# Reading a minibinder's interface with a CobB/CobQ-like domain

The starting design is a 73-residue helical minibinder set against a CobB/CobQ-like glutamine amidotransferase domain-containing protein from Eubacteriales. Its second helix supplies most of the contacts, with its first helix alongside. All structures and binding effects here come from computer prediction, not laboratory testing.

Target: MKLLHLYYDLMNLYGEYANMAVLVSRLKGQGLEITVDRKTLGDAFDCSQYDFIYLGAGMESSQKAALSDLLPHRGELASAIGQGSVLLFTGNAFELLGSSITNASGREYPALGFSKFTVQETDTRITGDVICQCAQIKEPVVGFVNKCTLIKGIEAPLFTVSMGPGNQAGDPREGLCLGNVFGTHLTGPILVKNPSFLDYITNLLGKRQQPQFELSPMDNPHPLRAYEITLQELTKRRDGV

Starting design: DDDEEIFENALREIRNIVSEFRREVRENPDLSDREFKRLYKIFIHNLVNVLVIARVFGIDPERILREIRREMR

Backbone model:
């Protein structure tokens, strides 16, 4: 099984590297053979060779540099998506999956165009803890949003928020889920903070390699305990207790 | 090994978090108490994430706390 960590050096704010690291640890714990390639500006790579492709959050200038370098690889990404590869783009990497990003000065950057949504950068920073739900996971998902952007025209949201900011003001929808393509502003890192979402992604990848794959229970107690404490605290805050 | 790489990433992240917080405070001398509390909450949240990540990978949290204290000096 081959995993790709794109722009691992530029797009690595707020512990985002740990999404790849915890997934690798979880997959290896299932007895799966894992190869991880890390690729960045100036590297040669072919996205169509990978079962999983991860891109994390970075500064706005790093995001634009990564986008410029990644656009020539769009065809390979489309091939990977068509082959059923799993994509996870977190933080402002999620924004690259849409059609365009418009900065505060009105400059427009064409994006990957796998979804029709558009991104508007603003001067207002939006921060907050999030509780949300998605159709694929029974347990609530928790995370943190720290962004200056609004997402407009989302067609297939990943989450419905019950506390915290969604894609735009007053919108309970958050993120993107198109088949195996996942985008979200939720950081934290999201796979570290949410054992159930980690297990969902692990199961998708396991079944790609072996249709009869069955996920074994996690034997590390720390992620589950951290999740339970976080969920309990955020639920109290949401409910006014 | 993988543990040492996670620790080196944690060190880099601590430096970035502290540097960003100091920059935000320095560049905004007229911050209200509410605005400062919001920046401080984000700062603490990010440091706690470093500890949670380290703990998930079996790194002694006292190593991380020592490095946080060193960077905060």
């Amino acid at each position: 099984m081959k995993l790709l960590h794109l722009y691992y050096d530029l797009m690595n704010l707020y512990g985002e590297y740990a999404n790849m690291a915890v997934l690798v640890s979880r997959l290896k714990g299932q007895g799966l053979e894992i190869t991880v390639d890390r690729k960045t500006l100036g590297d040669a790579f072919d996205c169509s060779q990978y079962d999983f492709i991860y891109l994390g959050a970075g500064m706005e200038s790093s995001q634009k540099a990564a986008l410029s370098d990644l656009l020539p690889h769009r065809g390979e990404l489309a091939s990977a998506i068509g082959q059923g590869s799993v994509l996870l783009f977190t933080g402002n990497a999620f924004e690259l999956l849409g059609s365009s990003i418009t900065n505060a000065s009105g400059r427009e950057y064409p994006a990957l165009g796998f979804s029709k949504f558009t991104v508007q950068e603003t001067d207002t920073r939006i921060t907050g803890d999030v509780i949300c739900q998605c159709a694929q996971i029974k347990e609530p998902v928790v995370g943190f949003v720290n962004k200056c952007t609004l997402i407009k025209g989302i067609e297939a949201p990943l989450f419905t928020v019950s506390m915290g900011p969604g894609n735009q003001a007053g919108d309970p929808r958050e993120g993107l889920c198109l088949g195996n393509v996942f985008g979200t502003h939720l950081t934290g890192p999201i796979l570290v903070k949410n054992p159930s979402f980690l297990d969902y992604i692990t199961n998708l990848l396991g079944k790609r390699q072996q249709p009869q794959f069955e996920l074994s229970p996690m034997d590390n107690p720390h992620p589950l305990r951290a999740y339970e404490i976080t969920l309990q605290e955020l639920t109290k805050r949401r409910d006014g207790v | 090994d993988d543990d040492e790489e996670i620790f080196e990433n944690a060190l880099r992240e601590i430096r970035n978090i502290v540097s960003e917080f100091r920059r935000e405070v320095r560049e905004n001398p007229d911050l209200s108490d509410r605005e400062f509390k919001r920046l401080y909450k984000i700062f603490i949240h990010n440091l706690v994430n470093v500890l949670v990540i380290a703990r998930v990978f079996g790194i002694d949290p006292e190593r991380i706390l020592r490095e946080i204290r060193r960077e905060m000096r």

Each step mutates the working design, the best binder so far, and is compared with it.

## Helix 2 and its helix 1 neighbours

Step 1. Binder N46 rests on target Y14, and binder I53 nestles among target G15, Y17, A18, P189 and V192. Is the N46R and I53L variant a stronger binder?

Prediction: No, far weaker. No reliable bound arrangement emerges, and either mutation could be responsible. Both are dropped.

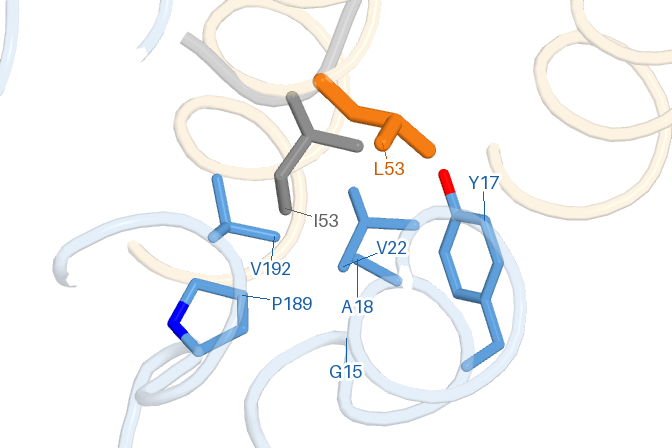
I53L beside target G15, Y17, A18, V22, P189 and V192, with the old side chain gray, the new one orange and target residues blue. Throughout, dashed lines are the polar contacts of just the one model drawn; the description keeps to bonds found in a majority of the models.

Step 2. Binder E5 forms a salt bridge with target R38, and binder R12 grazes target N12. Do E5N and R12N make the binder less sticky?

Prediction: No, about equally sticky. Neither asparagine holds a lasting contact, so the salt bridge seems dispensable. Neither is kept.

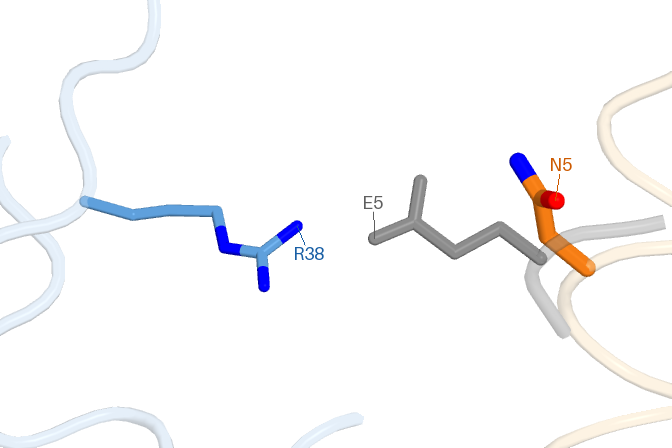
E5N beside target R38.

Step 3. Binder I42 leans on target T127. Would I42V count as affinity-maturing?

Prediction: Yes, it matures affinity. Valine still meets T127, so the contacts leave the gain unexplained, though a smaller branched side chain may sit more easily against this strand. I42V joins the working design.

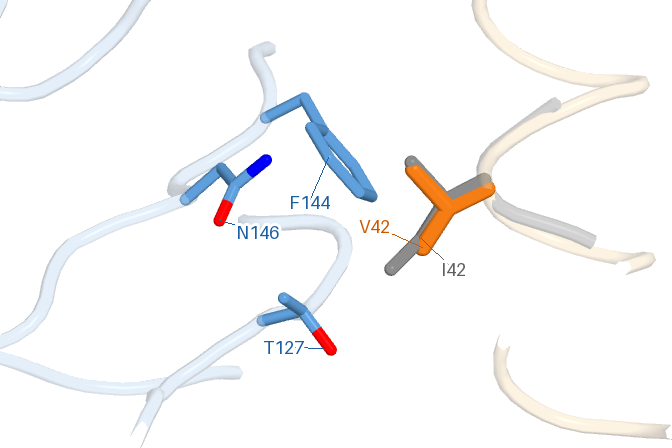
I42V beside target T127, F144 and N146.

Step 4. Binder I53 lies against target G15, Y17, A18 and P189. Does I53L alone make a weaker binder?

Prediction: Yes, far weaker, again without a dependable pose. Leucine has isoleucine's volume but branches farther from the backbone, so this patch probably demands a particular shape. I53L could by itself account for step 1, and isoleucine stays.

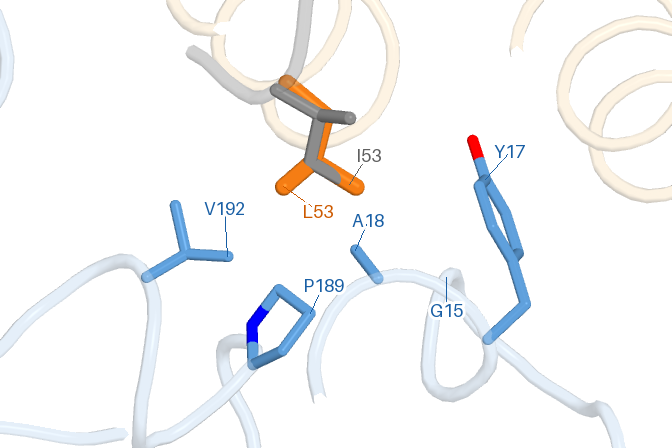
I53L beside target G15, Y17, A18, P189 and V192.

Step 5. Binder N9 touches target Y17. How would binding shift with N9Q?

Prediction: It would probably not shift. Glutamine keeps Y17 and hydrogen-bonds to target N12, while binder V42 reaches target F144. The new bond may merely replace one with water. N9 stays.

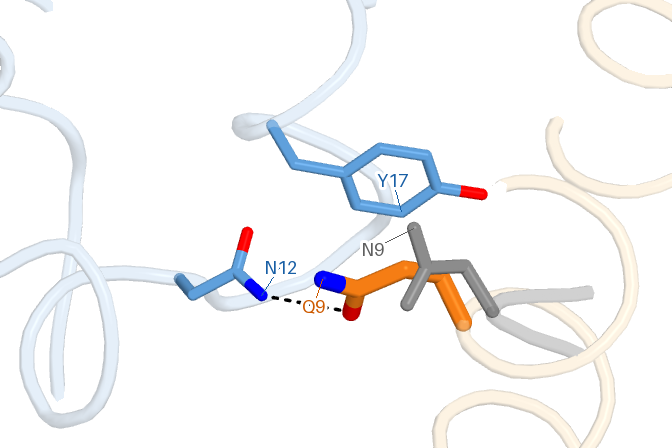
N9Q beside target N12 and Y17.

## The loops around target Y14 and G188

Step 6. Binder N49 hydrogen-bonds to target K193 and the backbone of target G188. Binder R55 lies on target H222 and hydrogen-bonds to it. Is the N49R and R55V variant a stronger binder?

Prediction: No, weaker. R49 trades those bonds for one to the target Y14 backbone and lies across Y14, G188 and P189. V55 touches H222 without bonding. Binder E5 loses its salt bridge, and binder E13 and I53 lose contact with target Y14 and Y17, respectively. The long arginine may displace the binder, but its effect is not isolated. Both are dropped.

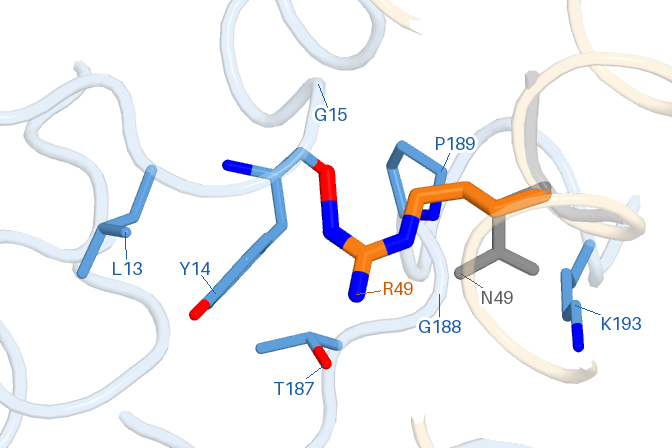
N49R beside target Y14, G188, P189 and K193.

Step 7. Binder E13 rests on target Y14 and hydrogen-bonds to the target G15 backbone. Does E13D make the binder less sticky?

Prediction: No, it becomes far stickier. Aspartate keeps both interactions. Binder I17 now meets target Y14, binder V42 meets target F144, and binder K41 forms a salt bridge with target D129. The shorter side chain plausibly lets the binder settle closer. E13D is carried forward.

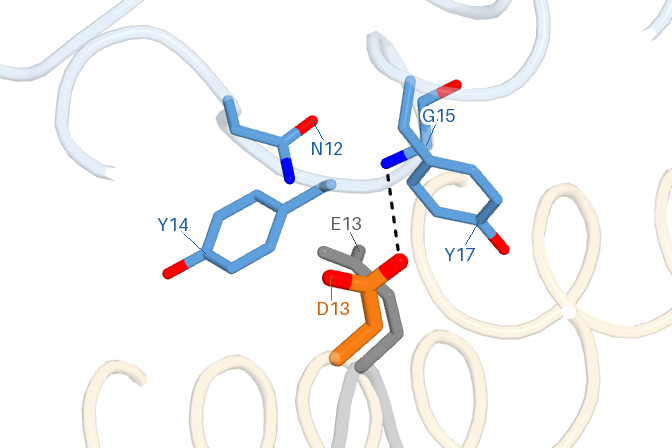
E13D beside target N12, Y14, G15 and Y17.

Step 8. Binder N16 only brushes target Y14. Would N16L count as affinity-maturing?

Prediction: No, affinity stays about flat. Leucine packs against Y14 and binder N9 bonds to target N12, but the salt bridge to target D129 and the contact with target F144 disappear. Gains and losses may cancel, and N16 stays.

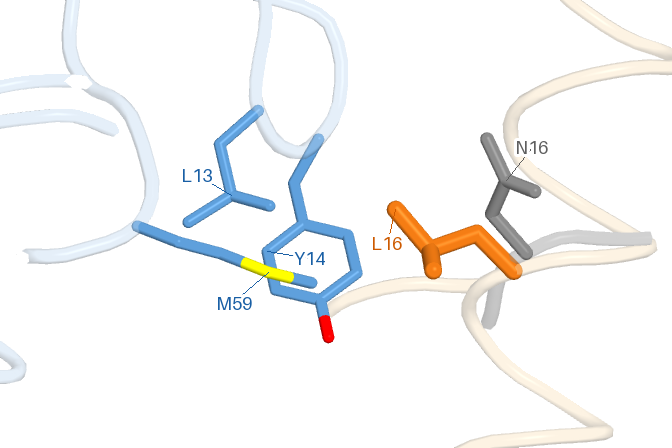
N16L beside target L13, Y14 and M59.

Step 9. Binder D13 touches target Y14 and bonds to the target G15 backbone. Does D13N make a weaker binder?

Prediction: Yes, weaker. Asparagine touches Y14 and Y17 of the target but loses the backbone bond. Binder N16 gains target L13, while binder K41 loses its salt bridge and binder I53 leaves target G15. As the two residues are similar in size, the charged carboxylate, a good partner for backbone NH groups, probably matters. D13 stays.

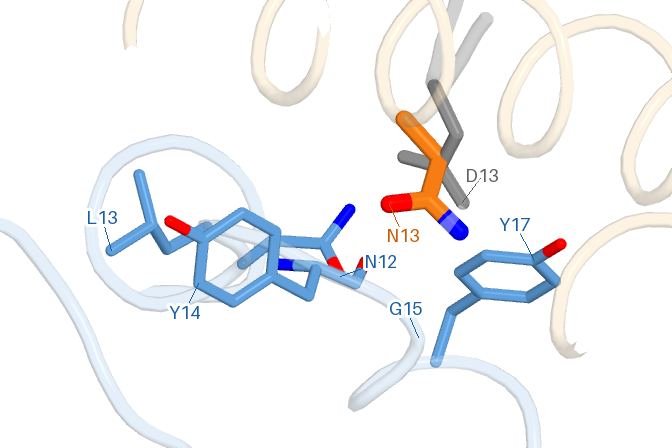
D13N beside target Y14, G15 and Y17.

## The target helix bearing H222 and A226

Step 10. Binder R55 lies against target H222, while binder M72, in helix 3, has no lasting target contact. How would binding shift with R55Y and M72L?

Prediction: It would probably strengthen. Y55 packs against target H222 and A226 and makes a hydrogen bond to H222 involving the backbone. Binder K41 also no longer sits near the like-charged target R237. L72 remains out of contact, so the aromatic ring is the likelier contributor, though neither mutation is tested alone. Both are carried forward.

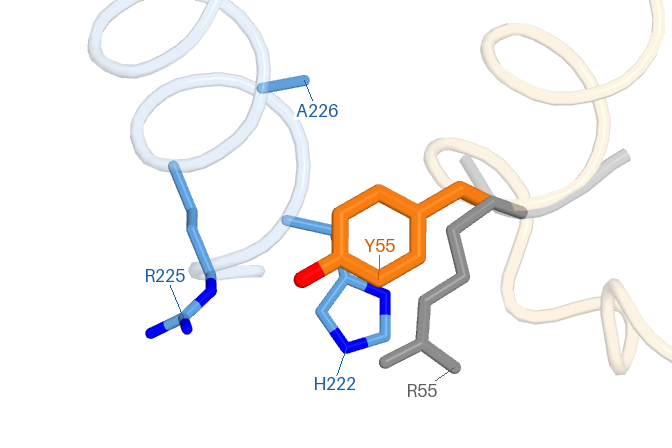
R55Y beside target H222, R225 and A226.

Step 11. Binder V52 skims target V192 and A226. Is the V52I variant a stronger binder?

Prediction: No, about equivalent. Isoleucine skims those residues and target K193, and binder Y55 reaches target R225. The extra carbon apparently fills little useful space, and V52 stays.

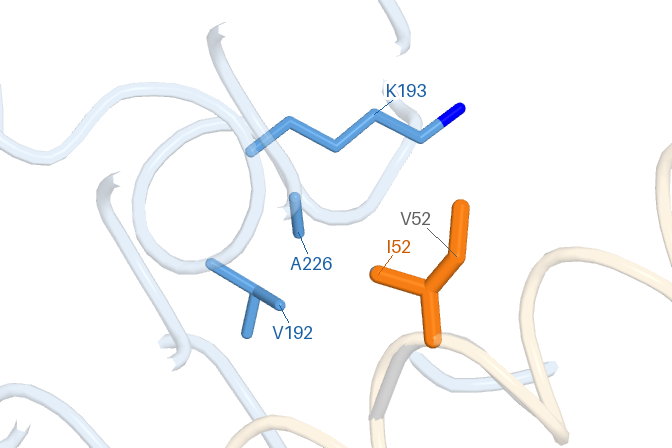
V52I beside target V192, K193 and A226.

Step 12. Binder N9 rests on target Y17, and binder V52 lightly touches target V192 and A226. Do N9M and V52I together make the binder less sticky?

Prediction: No, about equally sticky. Methionine keeps the Y17 contact, and I52 again makes only glancing ones. Position 9 seems to accept polar and nonpolar side chains alike. Neither is kept.

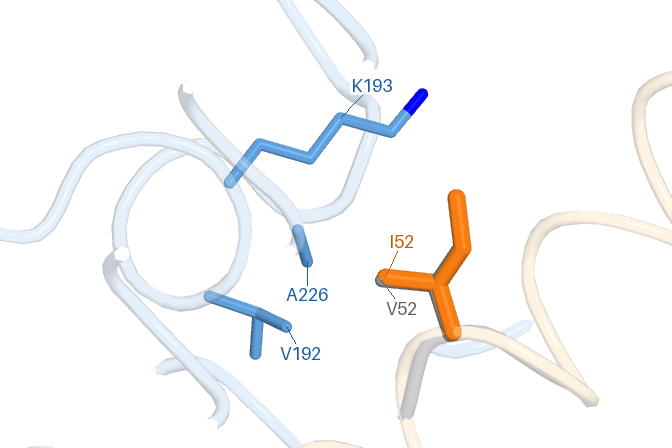
V52I beside target V192, K193 and A226.

## Contacts with target R125, Y14 and Y17

Step 13. The binder's R38 lies against target R125. Would R38S count as affinity-maturing?

Prediction: No, affinity stays about flat. Serine gives up R125 and just reaches target T127. Contact between two positively charged side chains may have been worth little. The mutation is dropped.

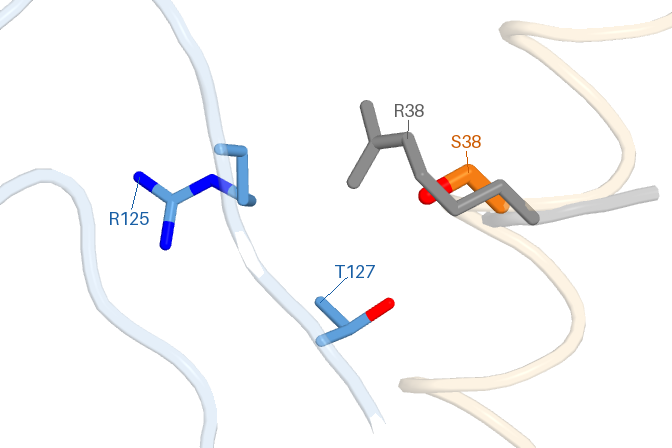
R38S beside target R125 and T127.

Step 14. Binder N46 sits against target Y14. Does N46D make a weaker binder?

Prediction: No, binding is about unchanged. The similarly shaped aspartate keeps that contact, suggesting that a negative charge is tolerated here but adds nothing. N46 stays.

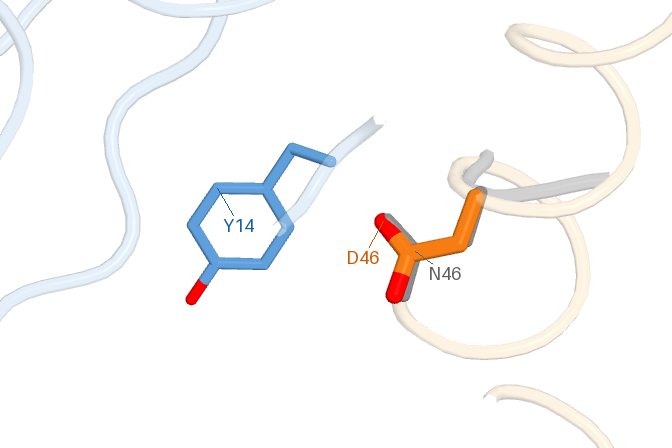
N46D beside target Y14.

Step 15. Binder A10 hardly reaches target Y17. How would binding shift with A10L?

Prediction: It would probably not shift. L10 makes a hydrogen bond to Y17 involving the backbone, and binder D13 also bonds to and packs against Y17. Why these additions bring no gain is unclear. A10 stays.

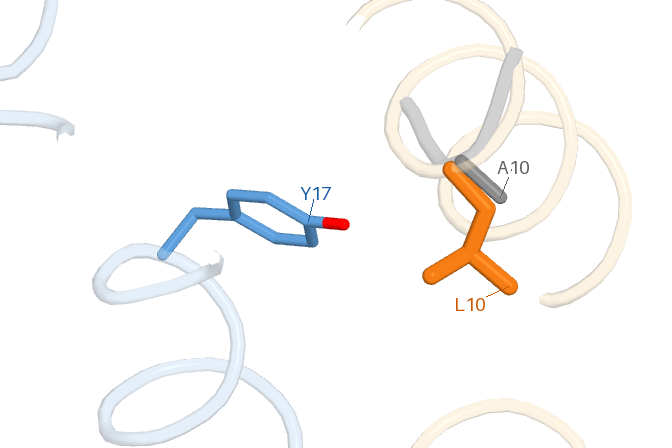
A10L beside target Y17.

Step 16. Binder D13 touches target Y14 and bonds to the target G15 backbone. Binder N49 rests on target G188 and bonds to its backbone and to target K193. Is the D13W and N49A variant a stronger binder?

Prediction: No, weaker. Tryptophan covers Y14 and G15, alanine only grazes target G188 and P189, and both positions lose their hydrogen bonds. Binder Y55 gains target R225, but binder I17 and I53 lose target Y14 and G15, respectively. The missing bonds are a likely cause, though the two effects cannot be separated. Both are dropped.

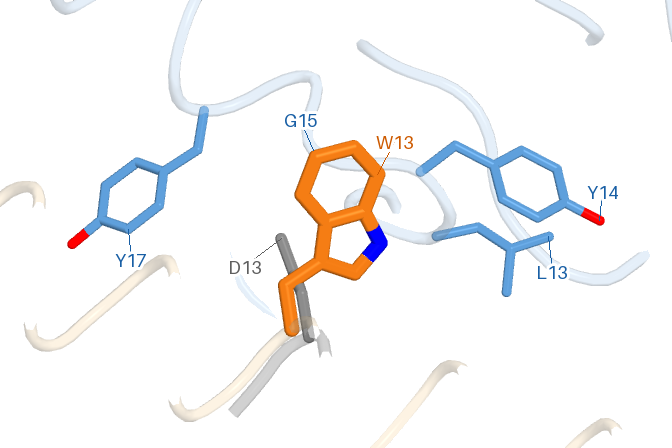
D13W beside target L13, Y14, G15 and Y17.

## What this target wants from a binder

The best design carries E13D, I42V, R55Y and M72L. It is predicted to bind far better than the start, with a confidently modelled interface.

Final design: DDDEEIFENALRDIRNIVSEFRREVRENPDLSDREFKRLYKVFIHNLVNVLVIAYVFGIDPERILREIRRELR

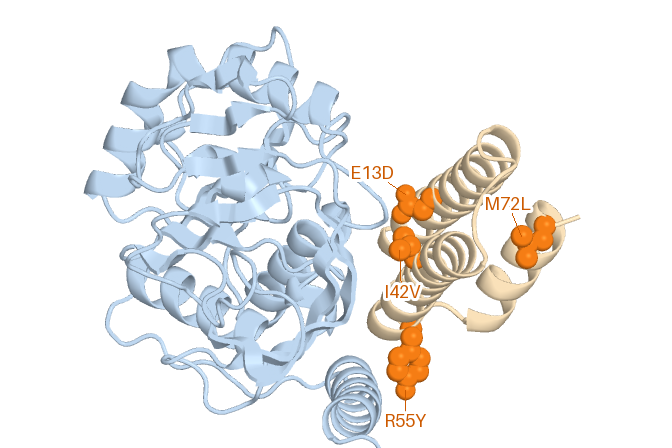
The final complex, with the target pale blue, the binder pale orange and the side chains that differ from the start as orange spheres.

The predictions favor a short acidic side chain at binder position 13, against the target's Y14–G15 loop, and isoleucine at 53, against target G15, A18 and P189. They prefer valine to isoleucine at 42, on target T127. Less certainly, since these positions change only in pairs, they favor asparagine at 49 for bonding to target G188 and K193, and tyrosine at 55 against target H222 and A226. Binder H45, V56 and F57 also pack against the target but are never varied.

The substitutions tried at binder positions 5, 9, 10, 12, 16, 38 and 52, along with N46D, barely move predicted binding, even when they add contacts. The predictions argue against leucine at 53, against lengthening or neutralizing D13, and, more tentatively, against giving up the hydrogen bonds of N49.